Engineer: The site on this DUF1904 domain-containing protein poses a mixed chemical problem. A helical surface sets a leucine among charged and polar residues, with loops alongside, so a binder must cover nonpolar surface without stranding polar groups. Our binder is a nanobody.

The target sequence is: MSKFIATIQQGHNADDLREHLAKGLQNIAIESFGKEAANSEVKWKVIPKSFAWTAGKPSRTSALICVVPEDLEFETRAKFMAQINDYWVGQTGANPNELLIFTLNNGY

The starting binder is: QVQLVESGGGLVQAEGSLRLSCLVSGDIGNNNAMGWYRQAPGKQREFVARIFPNGETKYADSVRGRFTISKDNSKKTLYLQMGSLQPEDTAVYYCRLLYGDSYWGQGTQVTVSS

In silico complex, binder last:
């Protein structure tokens, strides 16, 4: 199973930056969880524009699902999620209000 | 509203040099990746160079070592210094700001004669 699933809408800047983004996400995972995360991969899902909704209306929202180790301390999880958010937004220019980040325990 | 205006294109002899400029106007900060793309007649638009907010750069293999991307945040201007130009570099060059759905300039023509 991939360690990251990135769902983006057609035309999103991230689609042009896949290799770059995957490397950065992997580096953040290694910093947070150690060498075991060196083989983290990103599975990309591209959906049509307007196939994502927020607050009952079509939106440009993207979603990142990150599989993380079991039993992380709250602070470790929060720091990891903040680093992922800052990296993605900074690299893609995405609106932060149009990015959802989820962490799932390994074993879902 | 954000606008990008390229300048600096023109006609140049093979092995010559040009510097392209892209002025960013509008209410936007300095924290976005920017890049240069080009499109030759009858071909798809292709990536040339990109600069990220942390200063990291990336180049297409075809221009590595000959072109240099840089940015002057105080002037809100992106640059492409093009050296050792060849006829194959002839194209319309576009500036791109990776913000929202991306903003693109109108393009500047670069023509390299043999």
């Amino acid at each position: 199973m991939s360690k990251f699933i990135a769902t983006i809408q057609q035309g999103h800047n991230a689609d042009d930056l896949r290799e770059h983004l995957a490397k950065g996400l992997q580096n953040i995972a290694i910093e947070s969880f150690g060498k075991e995360a060196a083989n983290s991969e990103v599975k990309w899902k591209v959906i049509p524009k307007s196939f994502a909704w927020t607050a009952g209306k079509p939106s440009r929202t993207s979603a990142l699902i990150c599989v993380v180790p079991e039993d992380l301390e709250f602070e470790t999880r929060a720091k990891f999620m903040a680093q992922i958010n800052d990296y993605w937004v900074g690299q893609t220019g995405a609106n932060p209000n149009e990015l959802l980040i989820f962490t799932l325990n390994n074993g879902y | 509203q954000v606008q990008l205006v390229e300048s600096g294109g023109g006609l140049v002899q093979a092995e010559g040099s040009l510097r392209l400029s892209c002025l960013v106007s509008g209410d936007i900060g300095n924290n976005n990746a920017m890049g240069w793309y080009r499109q030759a007649p009858g071909k798809q638009r292709e990536f040339v160079a990109r600069i990220f907010p942390n200063g990291e750069t990336k180049y297409a293999d075809s221009v590595r070592g000959r072109f240099t991307i840089s940015k002057d945040n105080s002037k809100k201007t992106l640059y492409l210094q093009m050296g050792s130009l060849q006829p194959e570099d002839t194209a319309v060059y576009y500036c791109r700001l990776l913000y929202g759905d991306s903003y693109w300039g109108q393009g500047t023509q670069v023509t390299v004669s043999s």

How do they meet?

Analyst: All structures and outcomes here are computed predictions, with nothing measured in a lab. Numbering runs sequentially along each chain, not by an antibody scheme.

In the binder's CDR2, R50 rests against target L17, and F52 against L17 and H20. In CDR3, L98 lies against target N13 and L17, while R96, S102 and the backbone of G100 hydrogen-bond to N13. G100 also bonds backbone to backbone with target G93. Salt bridges join binder R96 to target D16 and binder D101 to target R60.

Engineer: Each round builds on the best design so far. If the L98R variant were made, would it lose its grip on the target?

Analyst: Yes, its predicted grip loosens sharply. Leucine fits against target N13 and L17, whereas the arginine variant cannot be placed reliably. A long, charged side chain probably suits that partly nonpolar spot poorly. The starting design stays.

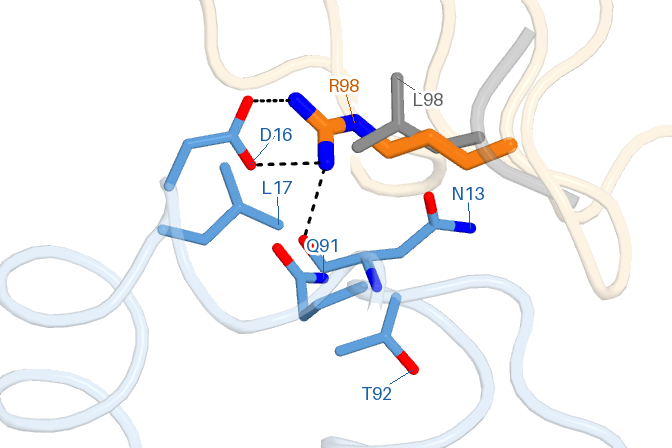
L98R beside target N13, D16, L17, Q91 and T92, with the old side chain gray, the new one orange and target residues blue. Only one of the repeated predictions is pictured each time, with dashes for its possible hydrogen bonds; the text counts only contacts that most of the models share.

Engineer: Would N31Y be worth keeping for binding purposes?

Analyst: No, predicted binding declines steeply. N31, in CDR1, only grazes target G90, and with tyrosine no dependable binding arrangement emerges. So marginal a contact doesn't explain so large a loss.

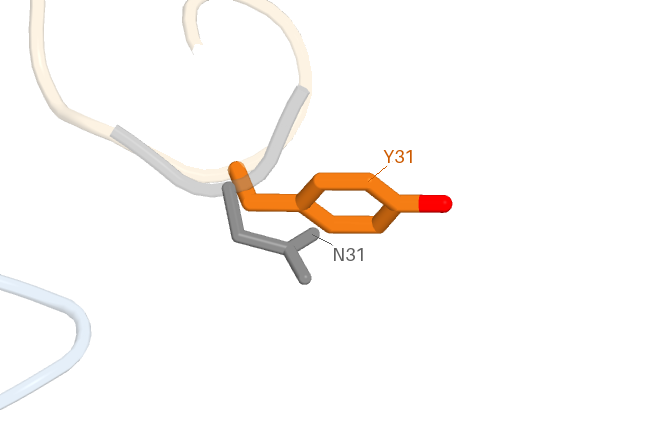
N31Y, with no target residue near enough to be drawn.

Engineer: Assume G100R is introduced. Is binding predicted to drop?

Analyst: No, it's predicted to rise greatly. Arginine keeps glycine's backbone hydrogen bonds to target N13 and G93, adds hydrogen bonds to the backbone of G93 and A94, and lies against N95. Its long side chain, tipped with hydrogen-bond donors, seems well suited to this loop. G100R is carried forward.

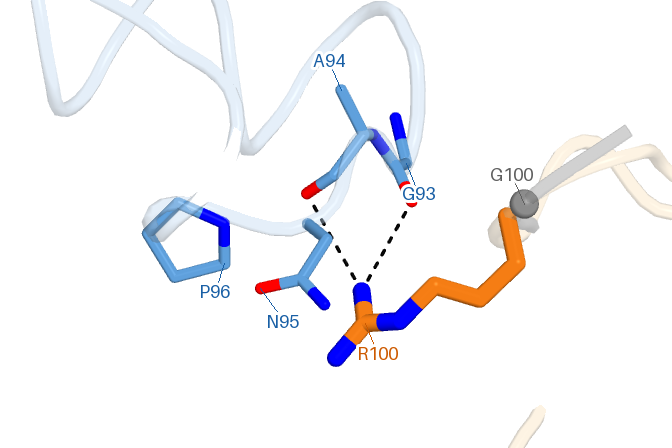
G100R with target G93, A94, N95 and P96.

Engineer: Which direction does binding move with L98N/D101S?

Analyst: Far downward in the prediction, so neither is kept. The pair removes the leucine beside target N13 and L17 and the charge that pairs with target R60, leaving the binder's placement uncertain. Either loss could be responsible.

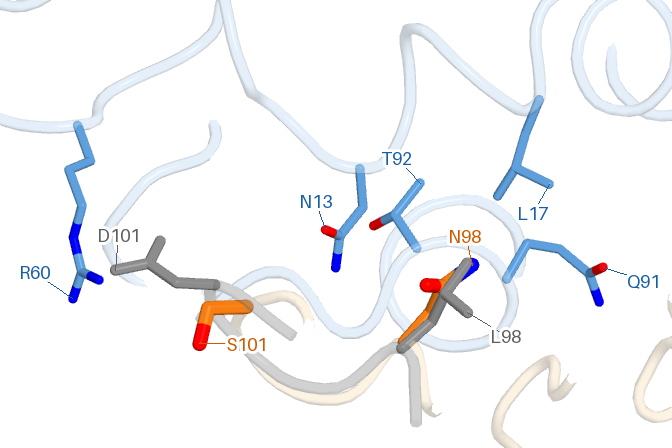
L98N/D101S with target N13, L17, R60, Q91 and T92.

Engineer: What does L98T/D101F do to affinity?

Analyst: It lowers predicted affinity severely and is set aside. No reliable complex emerges. Threonine is shorter and more polar than the leucine against target L17, and phenylalanine cannot replace aspartate's salt bridge to target R60, but their effects can't be separated.

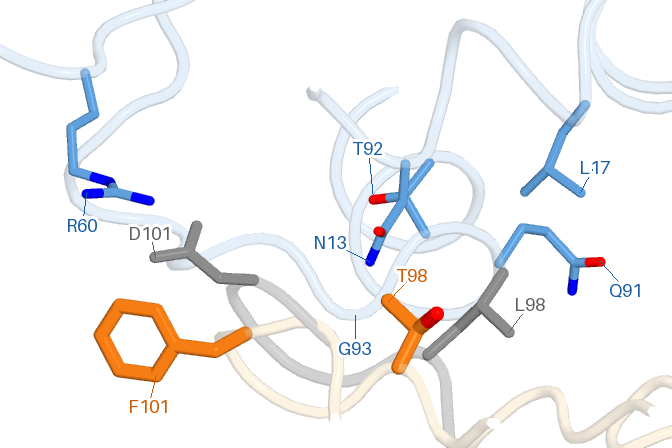
L98T/D101F laid onto the earlier design's pose, with target N13, L17, R60, Q91, T92 and G93.

Engineer: Would the P53H/L98A variant lose its grip?

Analyst: Yes, its modelled grip is far looser, with no trustworthy placement, so both are dropped. P53, in CDR2, only skims target G90 and Q91. Alanine at 98 plausibly leaves a gap over target N13 and L17, though the histidine may also contribute.

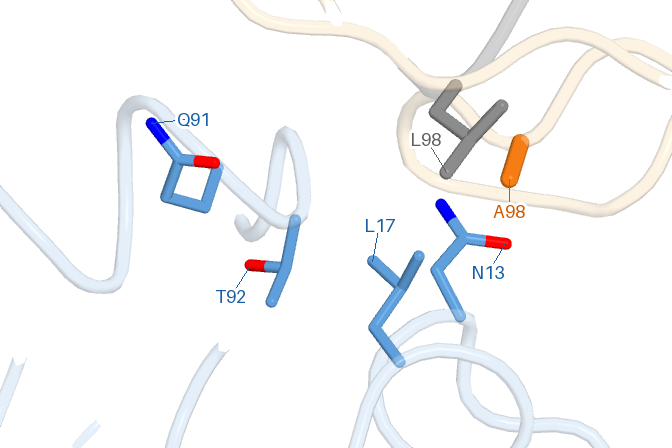
L98A with target N13, L17, Q91 and T92.

Engineer: If N31Q/R100L were adopted, would it be worth keeping?

Analyst: No, predicted binding declines. Position 31 still just brushes target G90. Leucine at 100 preserves the backbone's bonds to target N13 and G93, but loses arginine's extra bonds to G93 and A94 and its contact with N95. That makes R100L the likelier cause, although it isn't isolated.

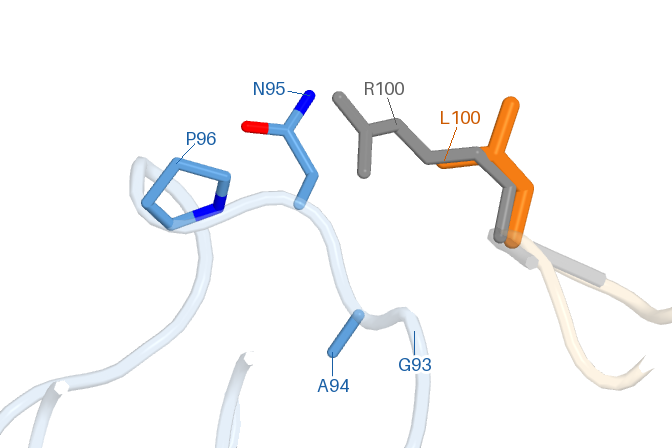
R100L with target G93, A94, N95 and P96.

Engineer: Assume F52Y/P53I is introduced. Is binding predicted to drop?

Analyst: No, it's predicted to rise. Isoleucine settles against target Q91, which proline scarcely reaches. Tyrosine keeps the contact with target H20, though it loses L17 in this model. Better packing at 53 may explain the gain, but the credit belongs to the pair, and both join G100R.

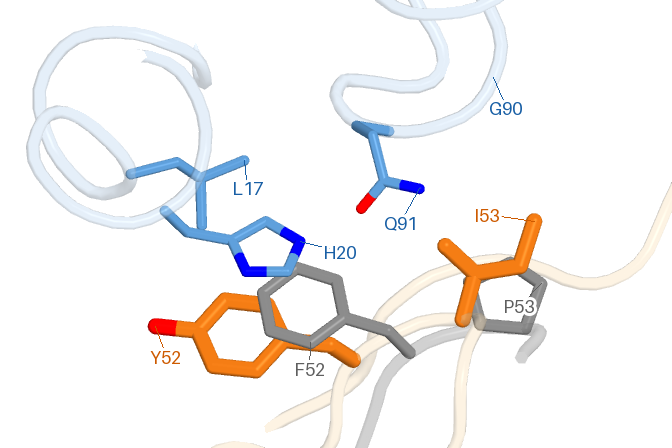
F52Y/P53I with target L17, H20, G90 and Q91.

Engineer: Which way does binding move with L98E?

Analyst: Steeply downward, by prediction, so leucine stays. Its packing against target N13 and L17 gives way to an uncertain complex. Since arginine also fares badly here, the likely problem is burying a charge of either sign.

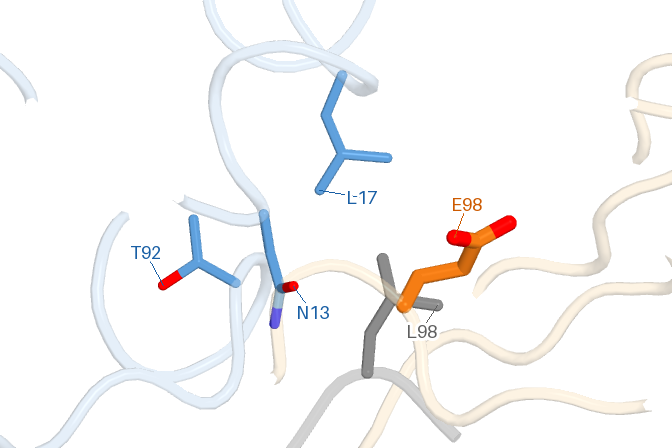
L98E laid onto the earlier design's pose, with target N13, L17 and T92.

Engineer: What does A33P do to affinity?

Analyst: It lowers computed affinity and isn't kept. This CDR1 residue goes from a glancing contact with target Q91 to packing against it, so the contacts don't explain the decline. Proline restricts the backbone and removes its amide hydrogen, which might disturb the binder's own structure.

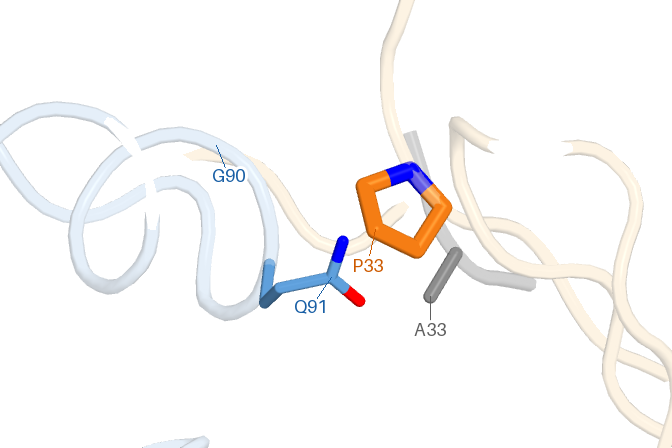
A33P with target G90 and Q91.

Engineer: If the R50N/L98F variant were made, would it lose its grip?

Analyst: No, its grip is predicted to tighten. Phenylalanine covers target N13 and L17, as leucine does. Asparagine at 50 gives up arginine's packing against L17, only brushing it and D16. Elsewhere, binder K58 gains a salt bridge to target E19, and binder R96 now packs against D16. A larger nonpolar group beside a smaller neighbour may fit better, though neither substitution is tested alone. Both are carried forward.

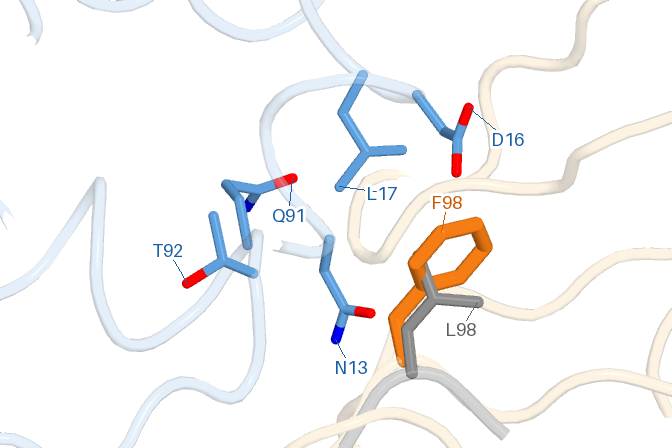
L98F with target N13, D16, L17, Q91 and T92.

Engineer: Would Y99H/S102T be worth keeping?

Analyst: No, expected binding declines sharply. Position 99 remains in faint contact with target N13, T92 and G93, and threonine keeps serine's hydrogen bond to N13. However, binder R96 loses its own bond to N13. The pair may subtly shift CDR3, though that lost bond may not account for the whole drop.

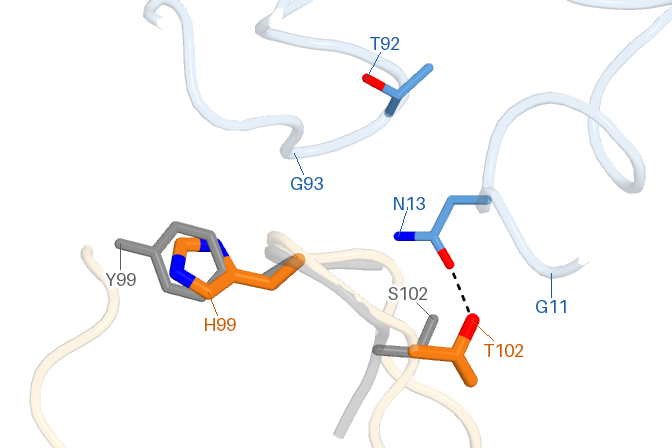
Y99H/S102T with target G11, N13, T92 and G93.

Engineer: Assume E56D/K58D is introduced. Is binding predicted to drop?

Analyst: No, it's predicted to stay about level, and the best design so far is unchanged. In that design's CDR2, E56 forms a salt bridge with target K23, and K58 with target E19. Neither aspartate holds a lasting target contact. Perhaps these bridges add little because water solvates the separated charges nearly as well.

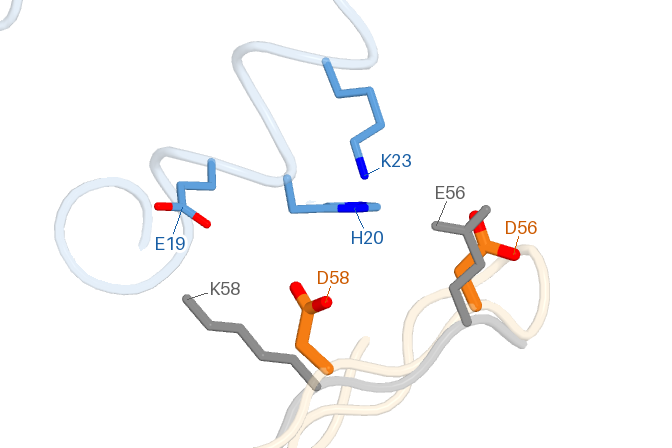
E56D/K58D with target E19, H20 and K23.

Engineer: Which direction does binding move with Y99H/R100G?

Analyst: Downward in the prediction, so the pair is dropped. Histidine keeps the same light contacts as tyrosine. Glycine retains the backbone bonds to target N13 and G93 but loses the packing against N95, and the bridge from binder E56 to target K23 also disappears. This fits a useful role for arginine's side chain, without clearing Y99H.

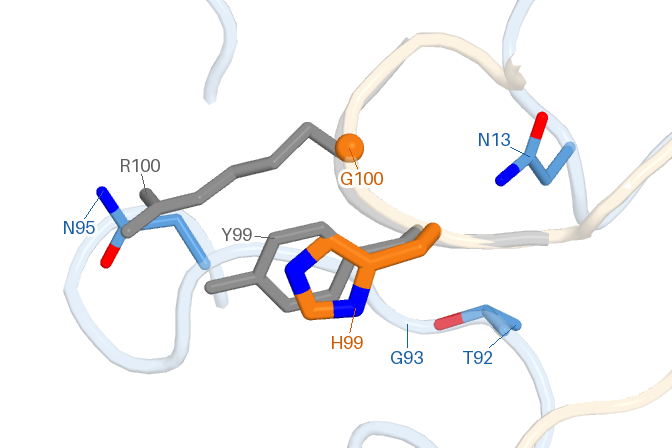
Y99H/R100G with target N13, T92, G93 and N95.

Engineer: What does Y52F/R100G do to affinity?

Analyst: It lowers predicted affinity, so neither reversion stays. In the best design so far, Y52 lies against target L17 and H20, while phenylalanine keeps only H20. Glycine again gives up target N95. Either ring reaches L17 in some models and not others, so losing arginine is the better-supported explanation.

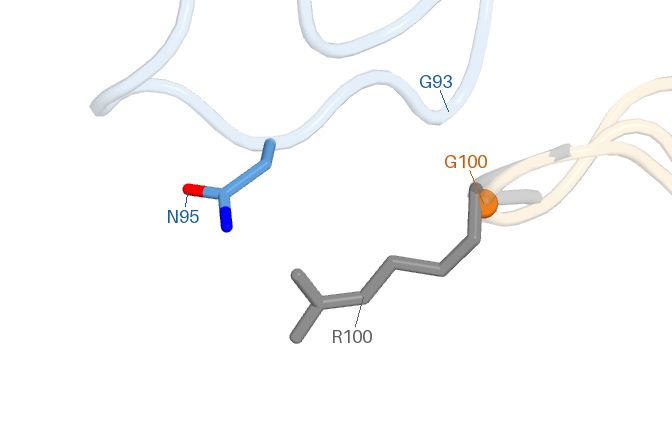
R100G with target G93 and N95.

Engineer: Would the R96S/D101L variant lose its grip?

Analyst: Yes, its predicted grip loosens greatly, and it is set aside. R96 hydrogen-bonds to target N13 and both packs and pairs with D16, while D101 pairs with target R60. With those charges removed, the binder has no reliable placement. At least one of these residues probably matters a great deal.

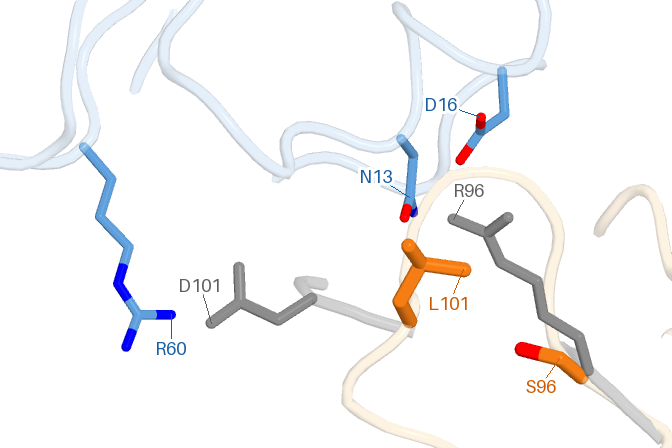
R96S/D101L laid onto the earlier design's pose, with target N13, D16 and R60.

Engineer: Which design comes out best overall?

Analyst: The one carrying R50N/F52Y/P53I/L98F/G100R. It is predicted to bind far better than the start, with a confidently modelled interface.

Its sequence is: QVQLVESGGGLVQAEGSLRLSCLVSGDIGNNNAMGWYRQAPGKQREFVANIYINGETKYADSVRGRFTISKDNSKKTLYLQMGSLQPEDTAVYYCRLFYRDSYWGQGTQVTVSS

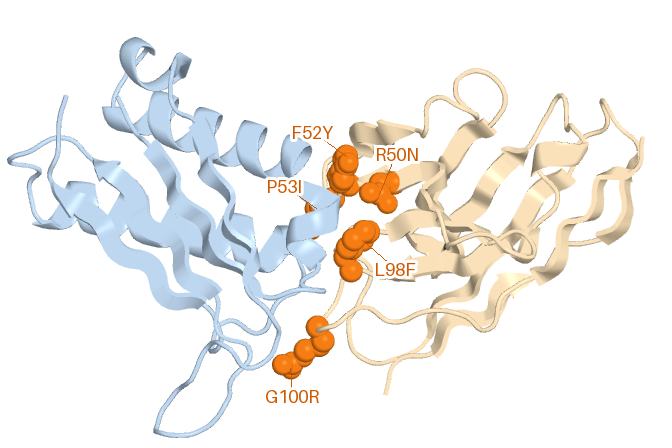
The whole final complex, with the target pale blue, the binder pale orange and side chains that differ from the start as orange spheres.

Engineer: So what does this target want from a binder?

Analyst: The predictions favor an interface carried by CDR3. Binder position 98 suits a sizeable nonpolar side chain, leucine or phenylalanine, over target N13 and L17. Arginine at 100, reaching target N95, is the only gain traced to a single substitution. The favored designs also keep R96 against target D16 and N13, D101 opposite target R60, and S102 bonded to N13, although these are only ever changed alongside another residue.

In CDR2, the predictions favor an aromatic ring at 52 against target H20 together with isoleucine at 53 against target G90 and Q91, and asparagine at 50 when paired with F98. The salt bridges from binder positions 56 and 58 appear dispensable.

They disfavor charge at 98, and every pair that puts a small or polar residue there. They also argue against tyrosine at 31, proline at 33, Y99H with S102T, and removing the charges at 96 and 101 together.